Side-chain swaps in an antibody against UPF0122 protein GX299_10675

The target is the UPF0122 protein GX299_10675, with this sequence: MDDILELTLLYDFYGELLTQKQKLVYEMYYQNDLSLSEIGQELSVSRQAVRDQLKRTEGILYGYEQKLQLVSRFLQQQRAVRQMKHMIEELEKQYSLSEEGIAALEKIKGIADEILE

The site is mostly helical, with several acidic side chains and a short connecting loop. The binder is an antibody Fv with a heavy chain (HC) and a light chain (LC), starting as: VH: EVQLLESGGGLVQPGGSLRLSCAASGFTFSSYAMSWVRQAPGKGLEWVSSIRKDGSSTYYADSVKGRFTISRDNSKNTLYLQMNSLRAEDTAVYYCARDLESERRLRFEFTVWGQGTTVTVSS VL: QAVLTQPASLSASPGASASLTCTLRSGINVRAYKIYWYQQKPGSPPQYLLRYSSDSSKQQGSGVPSRFSGSKDASANAGILLISGLQSEDEADYYCMIGNNRAAVFGGGTKLTVL

Co-folded model of the target and the binder:
Amino acid sequence: MDDILELTLLYDFYGELLTQKQKLVYEMYYQNDLSLSEIGQELSVSRQAVRDQLKRTEGILYGYEQKLQLVSRFLQQQRAVRQMKHMIEELEKQYSLSEEGIAALEKIKGIADEILE
Amino acid sequence: EVQLLESGGGLVQPGGSLRLSCAASGFTFSSYAMSWVRQAPGKGLEWVSSIRKDGSSTYYADSVKGRFTISRDNSKNTLYLQMNSLRAEDTAVYYCARDLESERRLRFEFTVWGQGTTVTVSS
Amino acid sequence: QAVLTQPASLSASPGASASLTCTLRSGINVRAYKIYWYQQKPGSPPQYLLRYSSDSSKQQGSGVPSRFSGSKDASANAGILLISGLQSEDEADYYCMIGNNRAAVFGGGTKLTVL
């Protein structure tokens, strides 16, 4: 998994448990693409202090994930739903289905797409 | 000369579909993220969709999620927007825009724009 | 409530300065965002003007005159586009924009008239 993608998911699930300062710095770096130097200038702290705070915040987010496993469960669910969708597509290729059968599979794919959003 | 040229606009009934194309020239297309931005008649700009330079990630405004699909063919220097289940509120000029990306995200820094293609959704 | 709010119109005299505001919705902190600005003249596509995060982190678009500059007013939670030495060619619609890791949002635009 890409570390940036993983940290984004950790923030999606656990970010509201952070302090406002932790949220601000995390968002500036990971979501809004500000550099450590830019964040340091904005907050009147050193580049290294920003890096240290980000590391502490990352540790807190990983601590929540270690206990709650919400990101791991989400990713597992996403993989399972993608596999189901692929299997449906393979069934449509392999068999001559009735109009009712095709409509039913399209509804199921629609539900899968809602989950994968 | 760096150019983006949109095509595929037209008149379509509600519930219909259109596929927009954007032909790129004068730059290395595969090195840039690409975006679609629309503008309804007499209205402001609305970001619609973006795609990373290698096609690995796609992004959609909430107003079009599930109905529109962005894609690209780097061998043909072409960006696409497949628009399904069209609604009256999708009526707009659709601009193709060259975007940038960083390791962390798209920049949404639209430095090059096409002239736009008009989509009209009307009974 | 709109994410970005811009006044619908603004007028200023040639040679004067215009200050165009882009106010972020409550709960979205201007300190945390790069503010992008675009200019659009009638019948033309938009053009990139500049982005502003801080005085040490900004970028002027290619060919954009130095009389265009960005700033932020943290107390108003707003990005500012300053146009000094106004010329008749600066008459246009101006859009601010912010983005994050998922999406971009434009303001409603300000029509600048130079009289």
């Amino acid at each position: 998994m890409d570390d940036i993608l993983e940290l984004t998911l950790l923030y999606d699930f656990y970010g509201e448990l952070l302090t406002q300062k932790q949220k601000l710095v995390y968002e500036m770096y990971y979501q809004n693409d500000l550099s450590l130097s830019e964040i340091g200038q904005e907050l009147s702290v050193s580049r290294q202090a920003v890096r240290d705070q980000l590391k502490r915040t990352e540790g807190i987010l990983y601590g929540y994930e270690q206990k709650l496993q919400l990101v791991s469960r989400f990713l597992q669910q996403q993989r399972a739903v993608r596999q189901m969708k692929h299997m449906i597509e393979e069934l449509e290729k392999q068999y001559s289905l009735s109009e009712e059968g095709i409509a039913a599979l399209e509804k199921i794919k629609g539900i899968a797409d809602e989950i994968l959003e | 000369e760096v150019q983006l040229l949109e095509s595929g606009g037209g008149l379509v009934q509600p519930g219909g579909s259109l596929r927009l194309s954007c032909a790129a020239s004068g730059f290395t297309f595969s090195s840039y993220a690409m975006s679609w931005v629309r503008q309804a008649p007499g209205k402001g700009l609305e970001w619609v969709s973006s795609i990373r330079k290698d096609g690995s990630s796609t992004y959609y405004a909430d107003s079009v999620k599930g109905r529109f699909t962005i894609s690209r063919d780097n061998s043909k220097n072409t960006l696409y927007l497949q628009m399904n289940s069209l609604r009256a509120e999708d009526t707009a000029v659709y601009y193709c825009a060259r975007d940038l990306e960083s390791e962390r995200r798209l920049r949404f820094e639209f430095t090059v724009w096409g002239q736009g293609t008009t989509v009209t959704v009307s009974s | 409530q709109a994410v970005l709010t811009q006044p619908a119109s603004l007028s200023a005299s040639p040679g004067a300065s215009a200050s165009l505001t882009c106010t972020l919705r409550s709960g979205i902190n201007v300190r945390a965002y790069k503010i992008y600005w675009y200019q659009q003249k009638p019948g033309s596509p938009p053009q990139y003007l500049l982005r502003y995060s801080s005085d040490s982190s900004k970028q002027q678009g290619s060919g954009v005159p130095s009389r265009f500059s960005g700033s932020k007013d943290a107390s108003a939670n707003a990005g500012i586009l300053l146009i000094s030495g106004l010329q008749s060619e600066d008459e246009a619609d101006y859009y601010c924009m912010i983005g994050n890791n998922r999406a971009a949002v434009f303001g409603g635009g300000t029509k600048l008239t130079v009289l």

Numbering runs sequentially along each chain, not by an antibody scheme. At the start, the third HC binding loop meets target Y29 through D33, while the LC loops share that stretch and extend to target D12, L34, E38, Q41 and E42. All structures and binding effects here are computed, not measured. Each mutant is compared with the reference, the best design so far.

Mutant 1. LC N101T is predicted to be harmless but brings no gain, so the reference stays. Asparagine rests against target Q31 and makes a backbone-to-backbone hydrogen bond with it. Threonine also touches and hydrogen-bonds to that residue, which may explain the tie, although LC K34 loses its salt bridge to target D33.

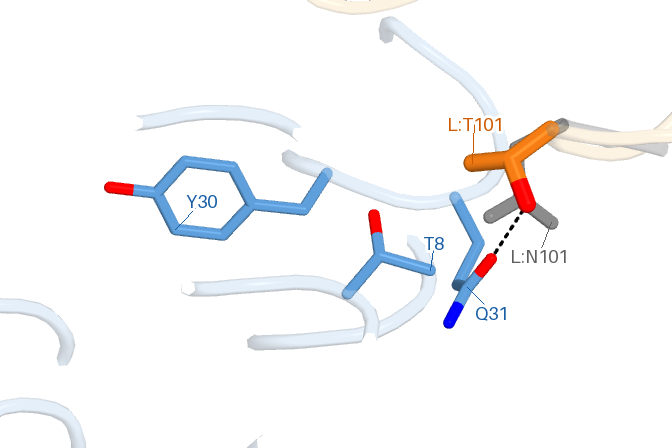
LC N101T, with the old side chain gray, the new one orange, and target T8, Y30 and Q31 blue. Here and below, any dashes link polar atoms that lie close in one sampled model; the text goes by what most predictions agree on, which may be fewer bonds.

Mutant 2. LC Y33Q leaves computed binding about level and is not kept. Tyrosine, in the first LC loop, lies against target N32, whereas glutamine only grazes it. The aromatic ring therefore seems dispensable.

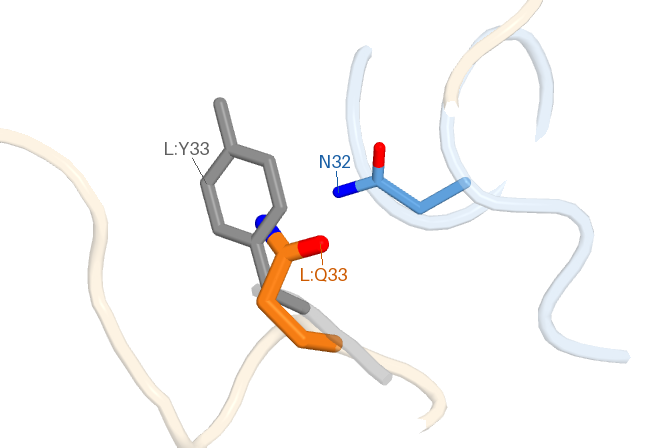
LC Y33Q beside target N32.

Mutant 3. With LC S54T, the modelled interface improves. Serine, in the second LC loop, hardly reaches target Q41. Threonine hydrogen-bonds to it and packs against both it and target E42. Nearby, LC S53 gains a hydrogen bond to target E38, and framework residue LC K72 gains a salt bridge to target E42. The extra methyl group may help seat the loop against this helix. This mutant becomes the reference.

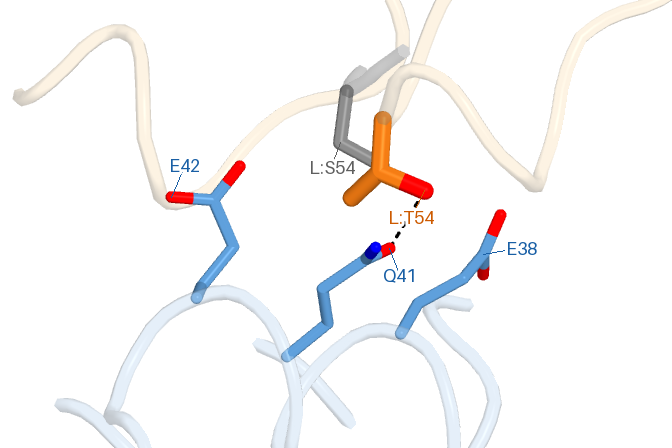
LC S54T with target E38, Q41 and E42.

Mutant 4. HC R105Y ranks far lower. Arginine, in the third HC loop, hydrogen-bonds to the backbone of target Q31 and N32. Tyrosine bonds to the backbone of target Y30 instead, and contacts shift in both chains, with LC T54 losing its packing against target Q41. New contacts elsewhere apparently cannot make up for the lost arrangement.

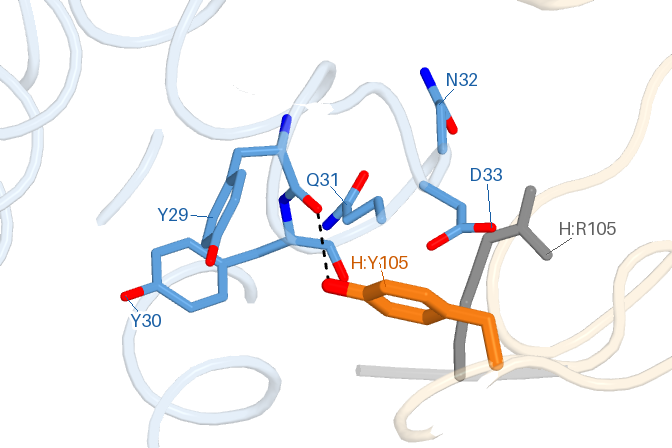
HC R105Y with target Y29 through D33.

Mutant 5. HC R107E sends computed binding sharply down. Arginine forms a salt bridge with target D33, and glutamate would plausibly repel that acid. The mutant cannot be placed reliably on the target, so its contacts are unknown.

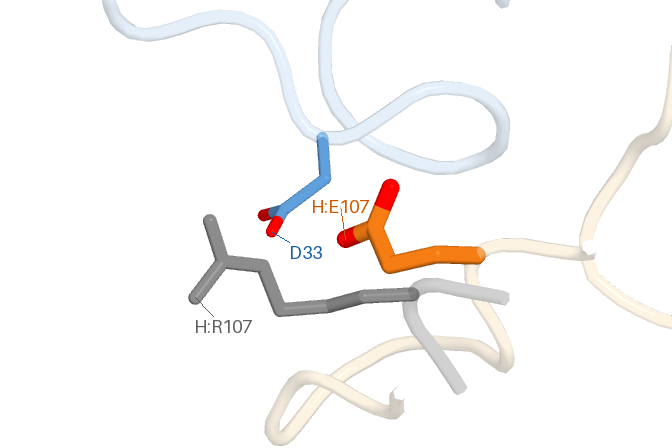
HC R107E with target D33.

Mutant 6. HC L106V is predicted to be helpful and joins LC S54T in the reference. Neither leucine nor valine touches the target consistently, and neighbouring HC R105 stops packing against target D33. The contacts do not explain the gain, though a smaller, beta-branched residue might favor a useful loop shape.

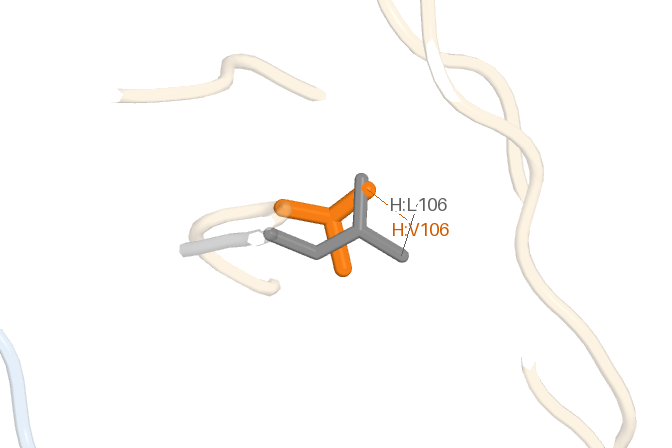
HC L106V, with no target residue near enough to draw.

Mutant 7. For LC Y33E, predicted affinity is lower. Glutamate replaces the ring's packing against target N32 with a hydrogen bond, while LC R31 loses its bond to the backbone of target E42. Since the similarly sized glutamine is tolerated, the likely problem is negative charge near an acidic surface.

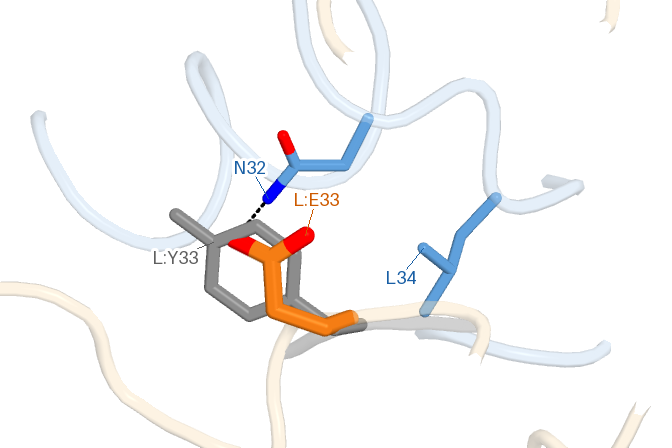
LC Y33E beside target N32 and L34.

Mutant 8. LC R31K ranks about the same, leaving the reference unchanged. Lysine still lies against target E42 but lacks arginine's salt bridge and backbone hydrogen bond there. Meanwhile HC R104 gains a bond to the backbone of target L34. Either this compensates, or the lost interactions contribute little, as is common for exposed charge pairs.

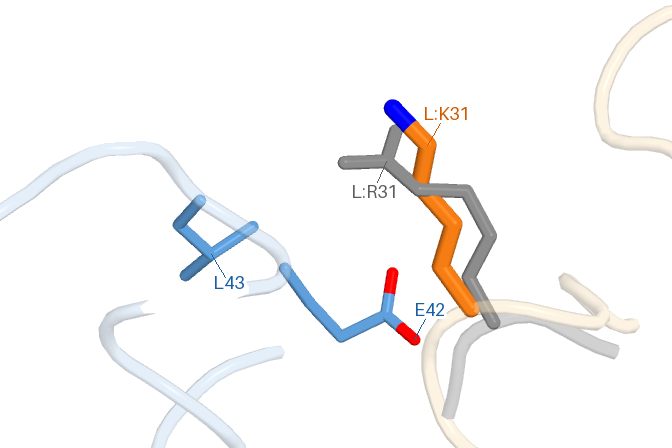
LC R31K with target E42 and L43.

Mutant 9. With LC K34Y, the modelled interface deteriorates. Lysine holds target D33 through a salt bridge and a hydrogen bond to its backbone. Tyrosine gives up both, stays against target L34 and bonds to target E38, which loses its bond with LC S53. A neutral ring seems a poor substitute for a positive charge between these acids.

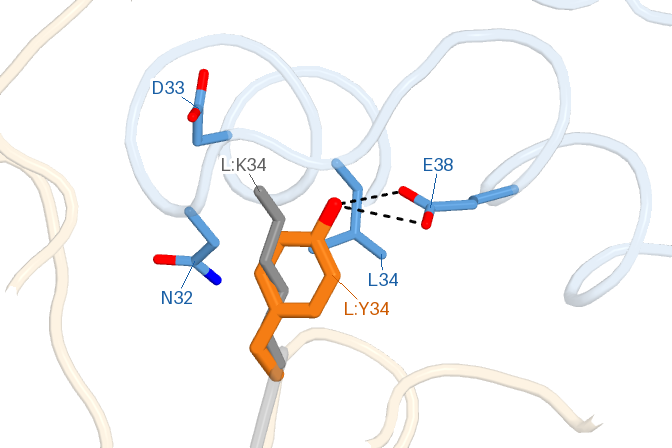
LC K34Y among target N32, D33, L34 and E38.

Mutant 10. LC K34R makes little difference to predicted affinity and is not carried forward. Arginine preserves the salt bridge and backbone bond to target D33, supporting the idea that this position suits a positive hydrogen-bond donor. It also forms a salt bridge with target E38, without evident benefit.

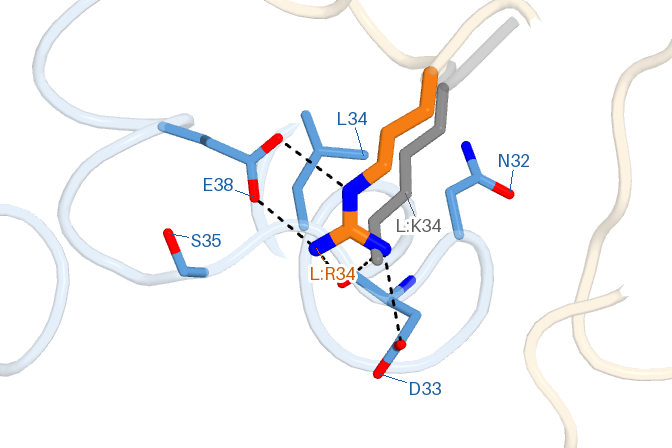
LC K34R among target N32, D33, L34, S35 and E38.

Mutant 11. LC R51H is predicted to be harmful. This framework arginine only brushes target E38, and histidine makes no lasting contact. Such slight contact explains little, but losing longer-range attraction to the acidic site, or support for nearby loops, could matter.

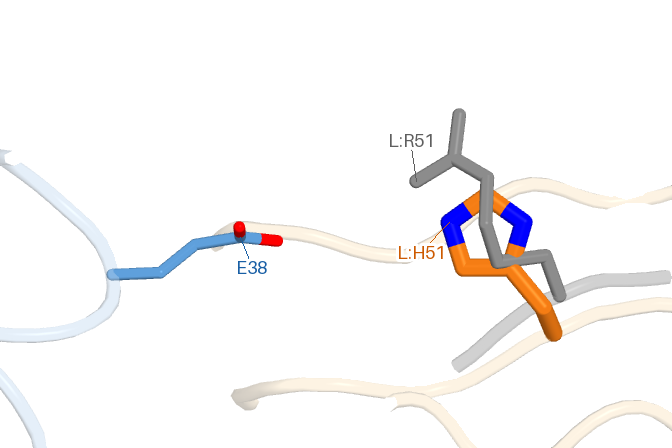
LC R51H with target E38.

Mutant 12. With HC R105W, computed binding goes down. Tryptophan lies across target Q31, N32 and D33 but makes neither of arginine's backbone hydrogen bonds. HC S102 also loses its bond to target D33, and HC R104 lets go of target Y29, suggesting that the bulky ring disturbs the loop.

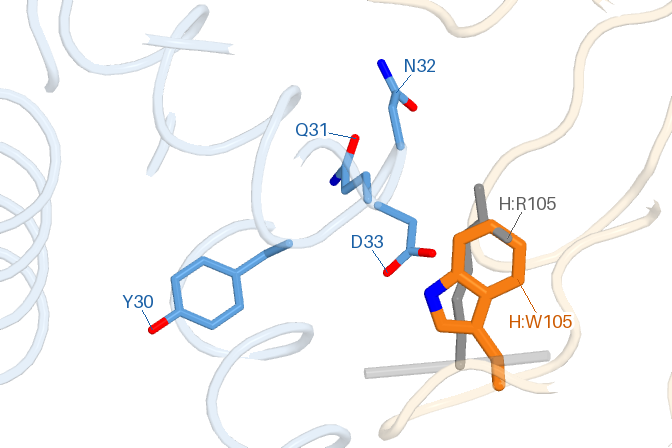
HC R105W with target Y30 through D33.

Mutant 13. HC R105L ranks lower. Leucine touches target Q31 and D33, but its side chain cannot donate hydrogen bonds. With no other contacts changing, this points more directly to the value of arginine's charge, its bonds to the backbone of target Q31 and N32, or both.

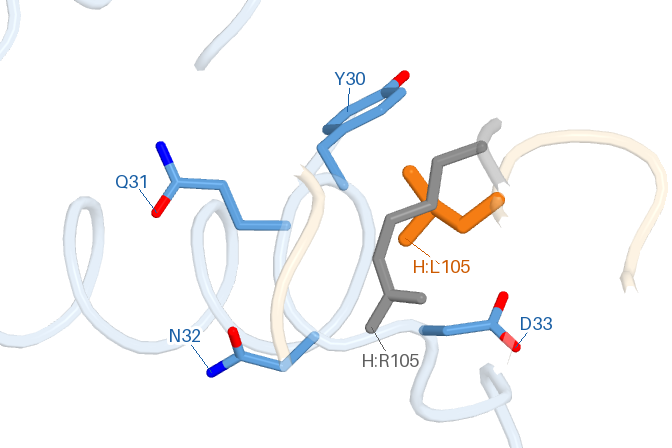
HC R105L with target Y30 through D33.

Mutant 14. HC S102K lowers predicted affinity. Serine hydrogen-bonds to target D33, while lysine finds no stable partner. HC R104 gains a salt bridge to target D2 but loses the one to target D33, along with its hold on target Y29. Even beside an acid, added positive charge can fail, perhaps because the longer side chain does not fit.

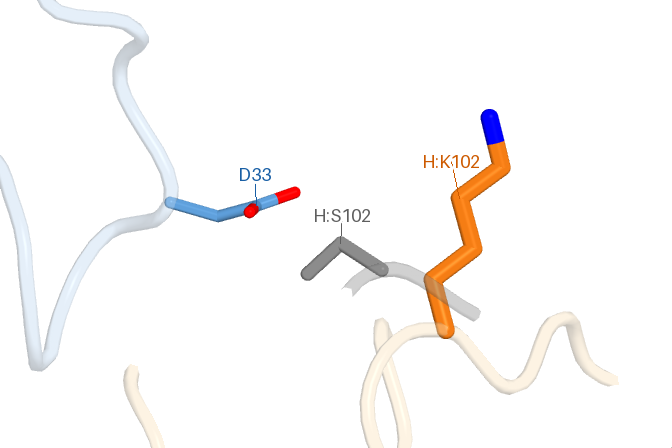
HC S102K beside target D33.

Mutant 15. HC R105D is predicted to be very harmful. The bonds to the backbone of target Q31 and N32 vanish, aspartate makes no steady contact, and HC R104 loses its grip on target Y29. A short, negative side chain is probably ill suited to backbone carbonyls next to target D33.

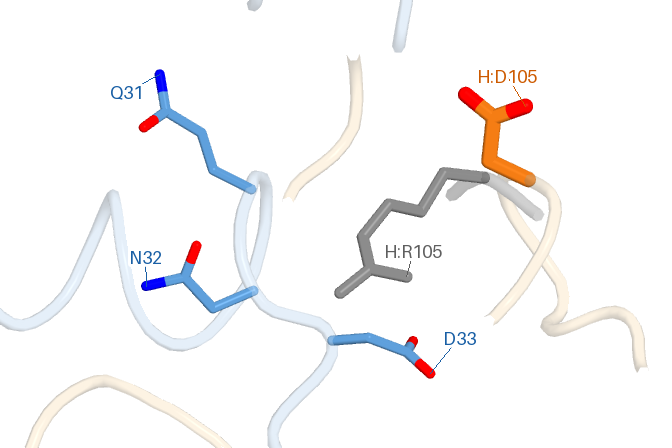
HC R105D with target Q31, N32 and D33.

Mutant 16. With LC S53V, computed binding goes up, and the swap is kept. Valine gives up serine's hydrogen bond to target E38 but still packs there, and now also meets target L34. HC R104 gains a bond to the backbone of target L34 and loses one to target Y29. Covering the nonpolar leucine may be worth more than a hydrogen bond that competes with water.

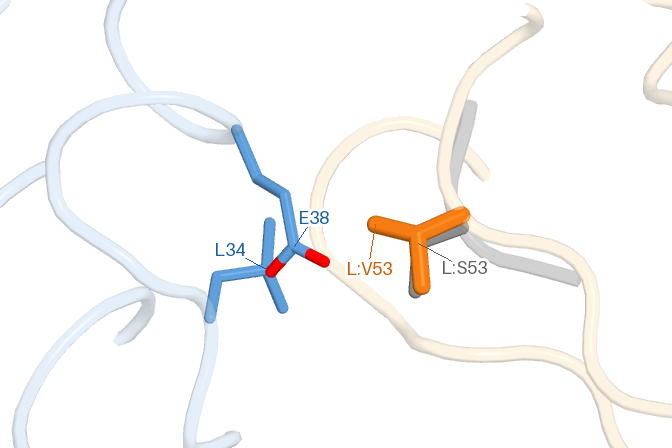
LC S53V beside target L34 and E38.

The best design overall carries LC S54T, HC L106V and LC S53V. It ranks far higher than the start, and its interface is predicted with moderate confidence. Its sequence is: VH: EVQLLESGGGLVQPGGSLRLSCAASGFTFSSYAMSWVRQAPGKGLEWVSSIRKDGSSTYYADSVKGRFTISRDNSKNTLYLQMNSLRAEDTAVYYCARDLESERRVRFEFTVWGQGTTVTVSS VL: QAVLTQPASLSASPGASASLTCTLRSGINVRAYKIYWYQQKPGSPPQYLLRYVTDSSKQQGSGVPSRFSGSKDASANAGILLISGLQSEDEADYYCMIGNNRAAVFGGGTKLTVL

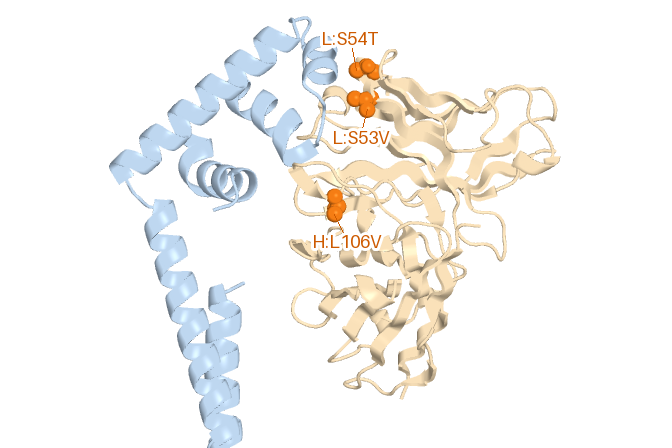
The final complex, with the target pale blue, the binder pale orange and the side chains that differ from the start as orange spheres.

The predictions favor a binder that surrounds target D33 and the adjacent backbone with well-placed hydrogen-bond donors, most of them positive. That means arginine at HC 105 and 107, lysine or arginine at LC 34, and a small serine at HC 102. HC R104 also contacts this patch extensively, though no swap tests it.

Toward target L34, E38, Q41 and E42, compact beta-branched residues are favored: valine at LC 53 and threonine at LC 54. Valine at HC 106 and arginine at LC 51 are preferred despite little direct contact, while LC 31, 33 and 101 accept lysine, glutamine and threonine, respectively. The predictions argue against acids at HC 105, HC 107 or LC 33, against rings or leucine at HC 105, against tyrosine at LC 34, and against a long lysine at HC 102.